# A nanobody against gamma-glutamylcyclotransferase

An arginine, flanked by a glycine and a tyrosine, marks one loop of gamma-glutamylcyclotransferase from *Phaeodactylibacter* sp. That loop and its neighbours formed the site for a nanobody (VHH).

Target sequence, possibly a single domain: MNTNLFVYGTLLQPLTTRVGQYLRGNSELLGDAFVPGRLHDLGRYPGLWYDAGSPKRIYGQVFRLYSPEQVLKALDHYEGIDPATPSQNEYRREEVLANLNLRPTRCWCYVLNHPPDGLPEIFCGNYLDYISGSGLHRDFLDTV

Starting nanobody: EVQLVESGGGLVQAGGSLRLSCVASGITLSKGRLAWYRQPPGNERDWVATIYKGYTDYADSVKGRFTVSRDNAKNTLYLQMNSLEPEDTATYYCWDYSHAIWGQGTLVTVSS

Folding the sequences together gives this model.
């Protein structure tokens, strides 16, 4: 099983979400990376529309998971992935090709399940820069 | 067919109040994650507020002035907007995260 996870939003270091802390306690940060695509603002969290042909870079981090089956199961739940209703999930987990230190690296990633037409675009492609000073990004989902 | 239809927009003076409605058909709003967005003239849509189950959250620019709620019996999402400012002028849209659908929007104009 692929052990690498690319994150671009609320799971990024140094954000203080509960699930981000779980990820960091169960993985090793390999470094900064980017993927081709578009990044959109969903209110308190972003969404990635992955597009291998896009000239735009979406910046994030790659983590190597110590126990990928266990960690990904927990993250699937956090991302609201219900296998019984796949067409109604905001995200799906798929493999993407991330550029990590100029090396193409296969990573799991939580990408938007539906085209994000009409949602505001984060043009800089960098969520930490976009929110400046970190916010209460995914805490809304954790408290509900 | 799944549809969201906004209403309640109009012209209002600064300091005034307005309540927007978003009526859903073809889906049940009571279980969904729902949001209000707004698009100021010449700009991208901005997130305004989200409701999910009993929890609500707001953009910093509207916190304390706007209240999102829903009436499950009417399958309707509301946005109560108080202490309106000219910067609140925008077309307001409702959004359903699960079905990835927008309403057609309702225009709010706040005059000074």
């Amino acid at each position: 099983m692929n052990t690498n996870l690319f994150v671009y939003g609320t799971l990024l270091q140094p954000l203080t979400t509960r699930v981000g802390q779980y990820l960091r306690g169960n993985s090793e940060l390999l470094g900064d990376a980017f993927v081709p695509g578009r990044l959109h603002d969903l209110g308190r969290y972003p969404g990635l529309w992955y597009d291998a042909g896009s000239p735009k870079r979406i910046y994030g981090q790659v983590f190597r998971l110590y126990s990928p089956e266990q960690v990904l199961k927990a993250l699937d739940h956090y991302e609201g992935i219900d296998p019984a209703t796949p067409s109604q999930n905001e995200y799906r987990r798929e493999e993407v090709l991330a550029n990590l230190n100029l090396r193409p690296t296969r990573c799991w990633c939580y990408v938007l399940n539906h085209p994000p037409d009409g949602l505001p675009e984060i043009f800089c492609g960098n969520y930490l820069d976009y929110i400046s000073g970190s916010g209460l990004h995914r805490d809304f989902l954790d408290t509900v | 067919e799944v549809q969201l239809v906004e209403s309640g927009g109009g012209l209002v003076q600064a300091g005034g109040s307005l309540r927007l409605s978003c009526v859903a058909s073809g889906i049940t709003l009571s279980k969904g994650r729902l949001a209000w967005y707004r698009q100021p003239p010449g700009n991208e849509r901005d997130w305004v507020a989200t409701i999910y189950k009993g929890y609500t959250d707001y953009a910093d620019s509207v916190k304390g002035r706007f209240t999102v709620s829903r009436d499950n019996a009417k399958n309707t999402l509301y946005l109560q907007m108080n202490s309106l400012e000219p910067e609140d002028t925008a077309t307001y849209y409702c959004w359903d995260y699960s079905h990835a659908i927008w309403g057609q929007g309702t225009l709010v104009t706040v005059s000074s």

Structures were modelled, and every gain, loss or tie in binding was a computed judgement, never a measurement. Numbering is sequential along each chain, not by an antibody scheme. Mutations were all in the nanobody, and each variant was made from the baseline, the best design so far.

Initially, the nanobody's Asp57 and Arg33 formed salt bridges with target Arg44 and Glu90, respectively. CDR3 lay along target Leu42, Gln88 and His114, while framework aromatics covered the stretch from Asp117 to Pro120.

## Y55E/D57Y/Y97H/H99Y

In CDR2, Tyr55 had no lasting partner and Asp57 paired with target Arg44. In CDR3, Tyr97 hydrogen-bonded to the target's Leu42 backbone and lay against Leu42 and Glu90, while His99 grazed Gln88. The variant scored far below the baseline and could not be placed reliably. Losing the salt bridge was one plausible cause.

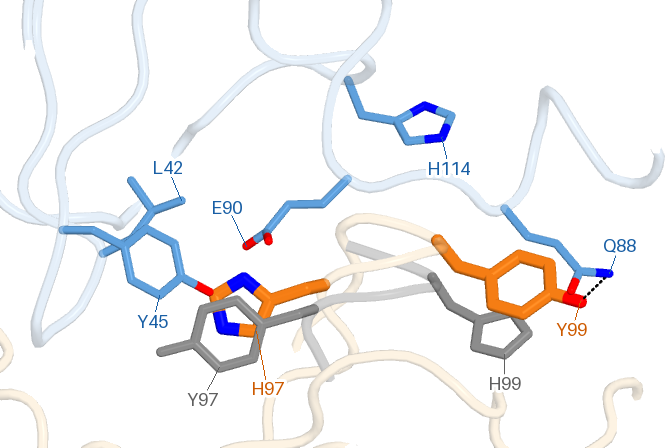
Y97H and H99Y near target Leu42, Gln88 and Glu90, with old side chains gray, new ones orange and target residues blue. The close-ups each come from a single predicted structure, whose polar contacts are dashed; the description keeps to bonds found in a majority of the models.

## D57S

This mutation changed only the aspartate facing target Arg44. It scored far below the baseline. No dependable binding mode emerged, probably because a short, neutral serine cannot replace a carboxylate's attraction to arginine.

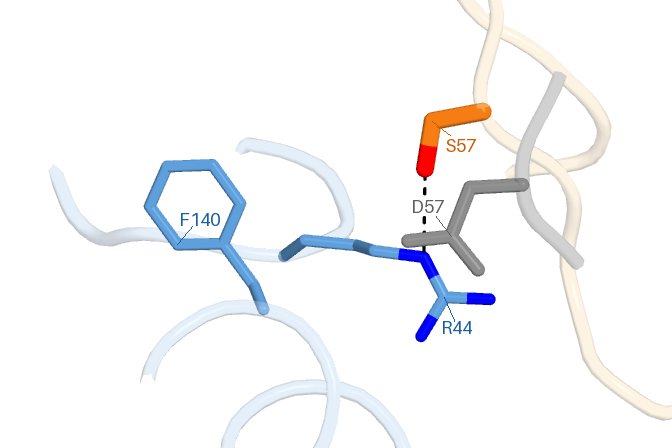
D57S with target Arg44 and Phe140.

## R33M/T50I/Y52L/S98E

Arg33 in CDR1 paired with target Glu90, and Ser98 in CDR3 rested on Gln88; Thr50 and Tyr52 in CDR2 had no regular contacts. Together the mutations scored far below the baseline, leaving the complex uncertain. Removing a positive charge and adding a negative one may both have been unfavourable near Glu90.

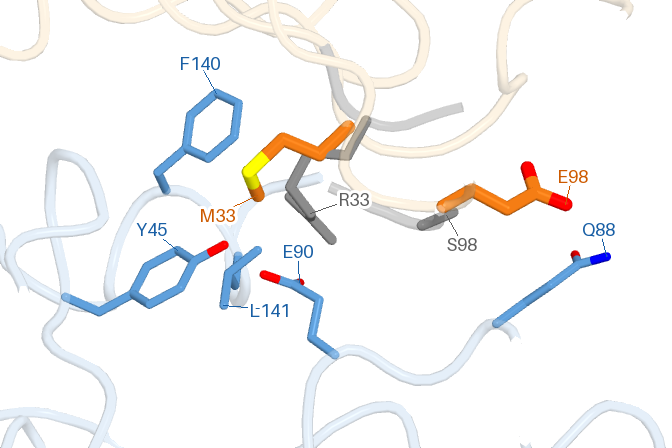
R33M and S98E laid onto the earlier design's pose, near target Tyr45, Gln88 and Glu90.

## Y55G/S98R

Tyr55 was largely clear of the target, whereas Ser98 touched its Gln88. This pair scored far below the baseline. With no trustworthy placement, the cause stayed open: arginine may have been too bulky, or glycine may have loosened CDR2.

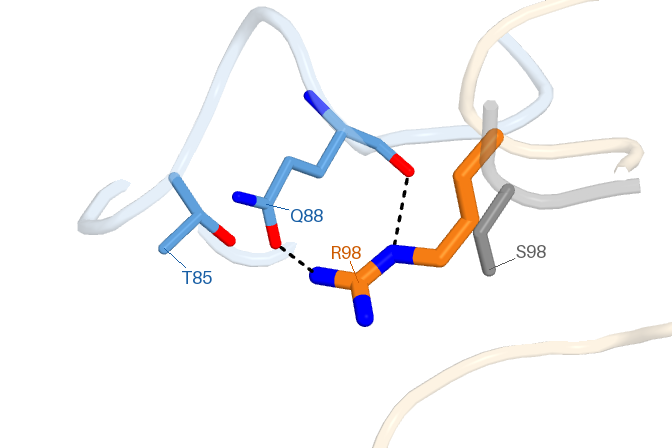
S98R with target Thr85 and Gln88.

## Y55L/S98D

Here leucine replaced the unengaged Tyr55, and aspartate replaced the serine beside target Gln88. Again the variant scored far below the baseline, with its position unresolved. An acid near target Glu90 was a possible liability, though the mutations could not be separated.

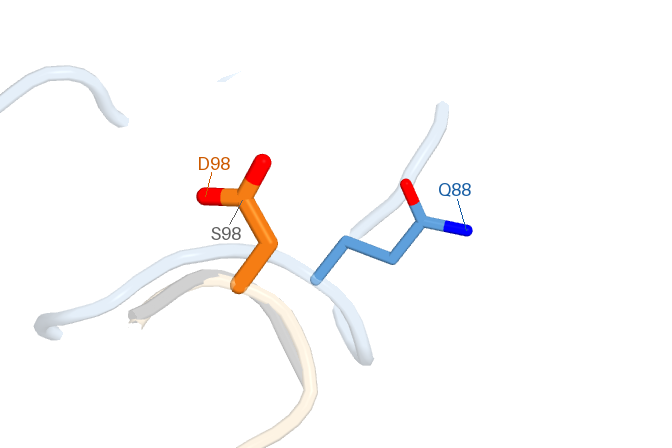
S98D laid onto the earlier design's pose, beside target Gln88.

## Y52G/Y55T/D57H/Y97T

Two uninvolved CDR2 tyrosines changed along with Asp57, the partner of target Arg44, and Tyr97, which covered target Leu42 and Glu90. The result scored far below the baseline and gave no credible complex. Losing both the acid and the ring over Leu42 probably contributed.

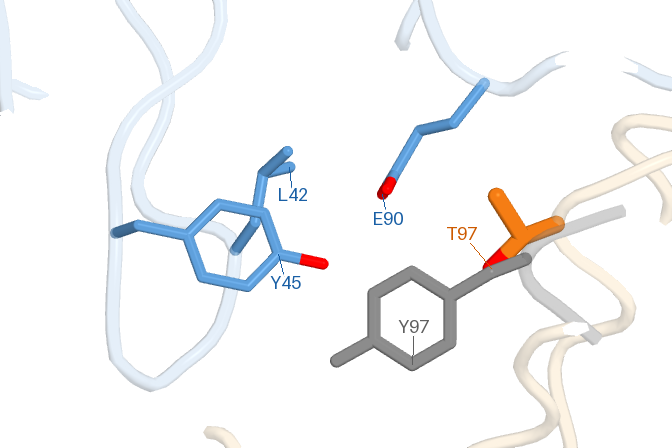
Y97T with target Leu42, Tyr45 and Glu90.

## Y52K/Y97F

Tyr52 had no consistent contact, while Tyr97 offered its ring to target Leu42 and Glu90 and its hydroxyl to the Leu42 backbone. This variant scored above the baseline and replaced it. Phe97 kept the ring contacts without the hydrogen bond, suggesting that the hydroxyl was dispensable. Lys52 found no stable partner, but Arg33 now lay against target Tyr45 and hydrogen-bonded to it. Neither mutation could be credited alone.

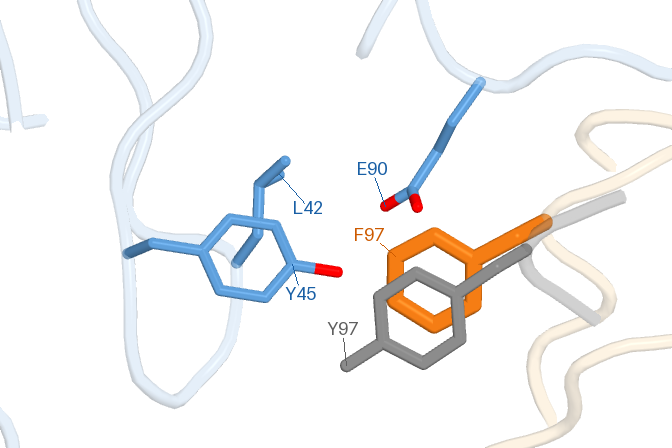
Y97F with target Leu42, Tyr45 and Glu90.

## Y58A/S98I

Tyr58 in CDR2 hydrogen-bonded through its backbone to target Arg44. Ser98 touched Gln88 and, in this baseline, made a backbone hydrogen bond to target His114. The pair scored below the baseline. Ile98 preserved both interactions, but Ala58 only brushed Arg44, so the tyrosine may have helped position that backbone.

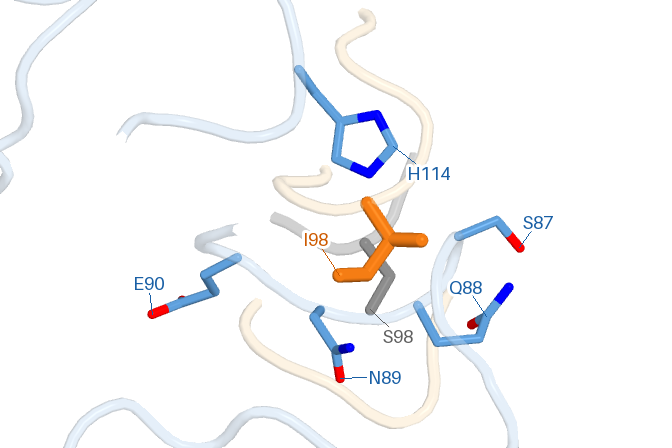
S98I with target Gln88, Glu90 and His114.

## A100L

Ala100 in CDR3 sat against target His114. With leucine there, the design scored far below the baseline. It could not be docked convincingly, suggesting too little room for a large, branched side chain.

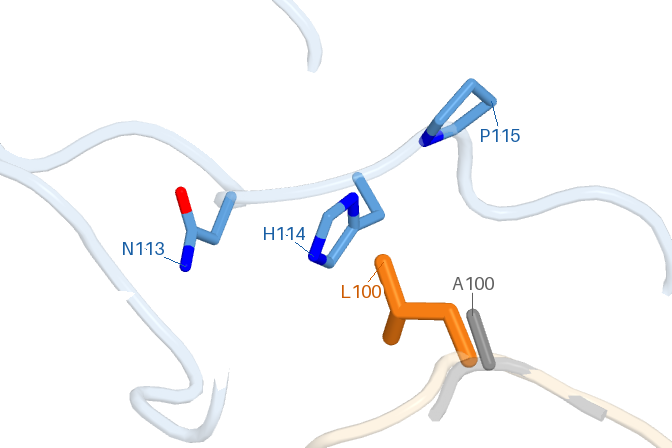
A100L with target Asn113, His114 and Pro115.

## R33Y/D57E/Y58T/S98T

Arg33 engaged target Tyr45 and Glu90, Asp57 and Tyr58 held Arg44, and Ser98 met Gln88 and His114. The combination scored far below the baseline.

Much survived: Glu57 kept the salt bridge, Thr58 and Thr98 kept their backbone bonds, and Tyr33 hydrogen-bonded to Tyr45 and Glu90. Lys52 took over the pairing with Glu90, and Asp60 reached target Leu136. However, Thr98 left Gln88, Phe97 left Glu90, and Ala100 shifted from target His114 to Pro115. CDR3 may have been seated less well, though the contacts did not clearly explain so large a drop.

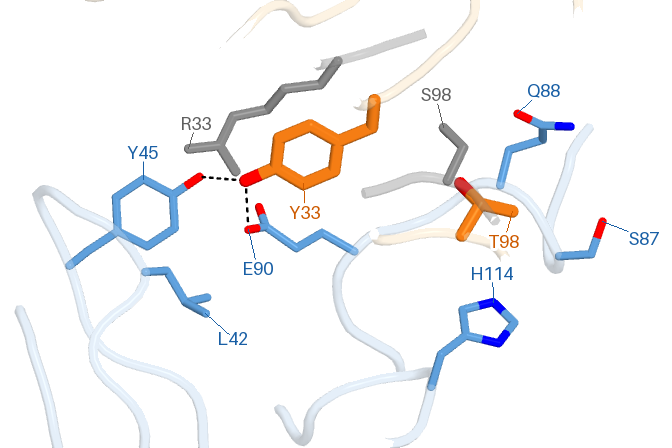
R33Y and S98T with target Tyr45, Gln88, Glu90 and His114.

## W95L

Trp95 in CDR3 lay against target Leu119. Its replacement scored below the baseline. Leu95 hardly reached Leu119, Arg33 moved from target Tyr45 to Leu42, and Ala100 lost His114. New contacts from Lys52 to target Glu90 and Asp60 to Leu136 did not compensate. The broad indole probably filled space that leucine could not.

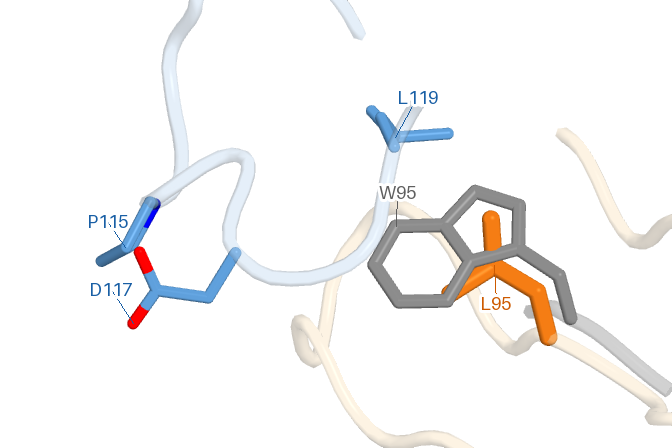
W95L with target Pro115, Asp117 and Leu119.

## S98D

The serine contacting target Gln88 and His114 now became aspartate with no accompanying mutation. This scored far below the baseline. Asp98 retained both contacts, but Arg33 lost its hold on target Tyr45. The added charge, near target Glu90, may have disturbed the local polar network.

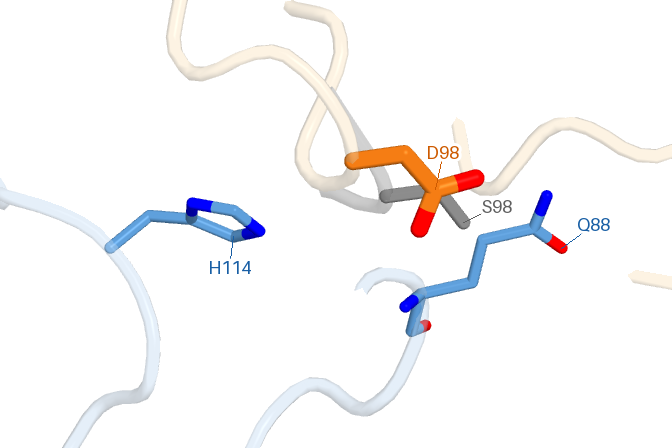
S98D with target Gln88 and His114.

## A100G

This mutation removed the methyl group of Ala100, which adjoined target His114. The variant scored above the baseline and was carried forward. Gly100 made only glancing contact with His114. Taken with the leucine result, this suggested that CDR3 benefited from less bulk or more backbone freedom here.

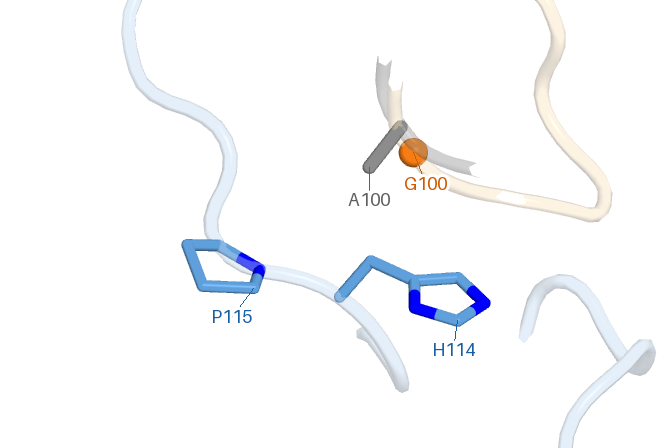
A100G with target His114 and Pro115.

## D57F/Y58H

Both original residues engaged target Arg44, Asp57 by charge and Tyr58 through its backbone. The variant scored far below the baseline. His58 maintained the backbone bond, and Phe57 lay against target Arg44 and Phe140, but the salt bridge was gone. As with D57S, losing the acid was the likely cost, and aromatic contact apparently did not repay it.

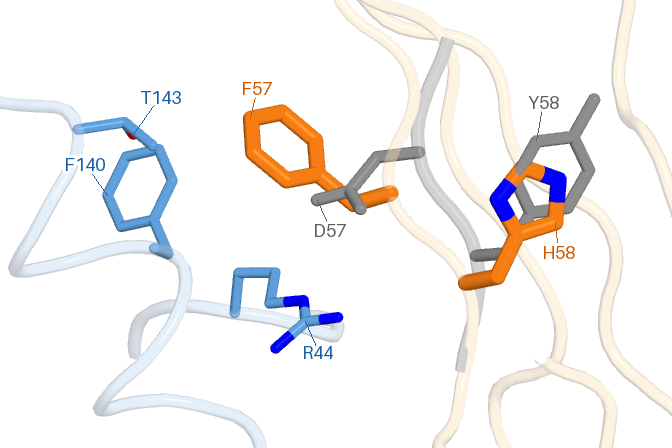
D57F and Y58H with target Arg44, Phe140 and Thr143.

## R33T

Arg33 linked target Tyr45 and Glu90. With threonine instead, the design scored below the baseline. Thr33 merely skimmed Glu90 and lost Tyr45, although Asp60 gained contact with target Leu136. Arginine's reach and charge both appeared useful.

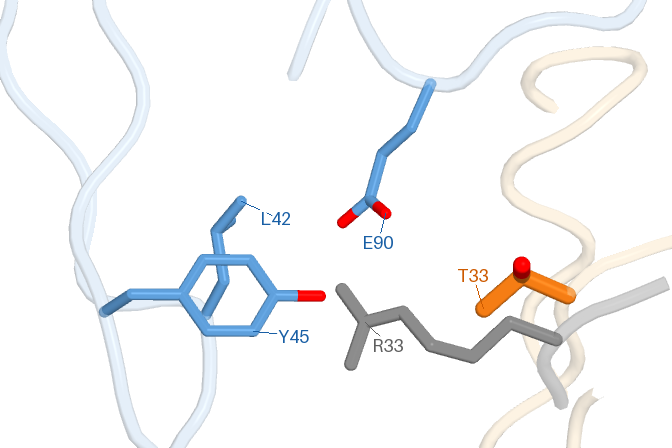
R33T with target Leu42, Tyr45 and Glu90.

## L29I/L34V/Y55I/A59Y

Leu29 and Leu34 in CDR1 had no persistent target contacts. In CDR2, Tyr55 just reached target Phe140, and Ala59 grazed Leu136. This set scored above the baseline and was adopted. Tyr59 settled against Leu136 and His99 against target Gln88, while Ile29, Val34 and Ile55 had no steady partners. Covering the helical leucine with a ring was a plausible gain, but no variant isolated it.

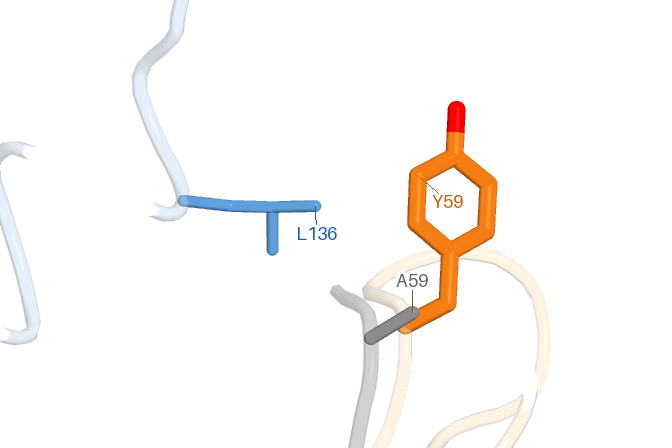
A59Y with target Leu136.

## What the target wants from a binder

The best design carried L29I/L34V/Y52K/Y55I/A59Y/Y97F/A100G. It scored far above the start, with a confidently predicted interface.

Final nanobody: EVQLVESGGGLVQAGGSLRLSCVASGITISKGRVAWYRQPPGNERDWVATIKKGITDYYDSVKGRFTVSRDNAKNTLYLQMNSLEPEDTATYYCWDFSHGIWGQGTLVTVSS

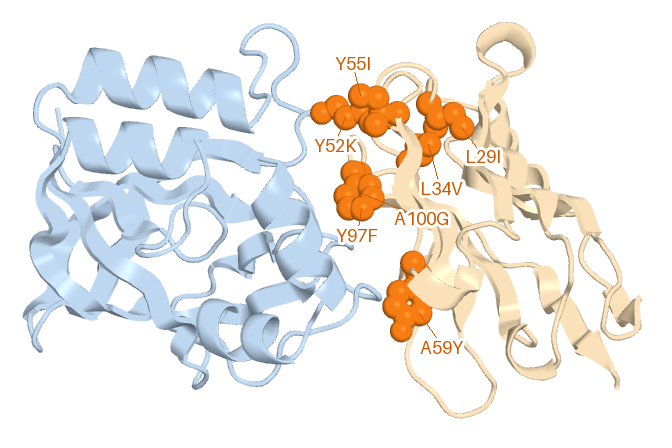
The final complex, with the target pale blue, the nanobody pale orange and side chains that differ from the start as orange spheres.

The predictions favoured complementary charges: the nanobody's Asp57 against target Arg44, and its Arg33 against target Glu90 and Tyr45. Glutamate at 57 kept the salt bridge, but appeared only in a variant that scored poorly.

They also favoured aromatic cover for the target's leucines: Trp95 on Leu119, Phe97 on Leu42 and Tyr59 on Leu136, the latter two supported only in combination with other mutations. Tyr58 supplied a backbone bond to Arg44. The nanobody's framework residues Tyr37, Glu44, Trp47 and Trp102 completed the surface but were never varied. Neither was its Asp60, which ended up close to the like-charged target Asp139.

Beside target Gln88 and His114, the predictions preferred small nanobody residues, with serine at 98 and glycine at 100. They argued against an acid at 98, bulk at 100, a smaller side chain at 95, and giving up the charge at 33 or 57.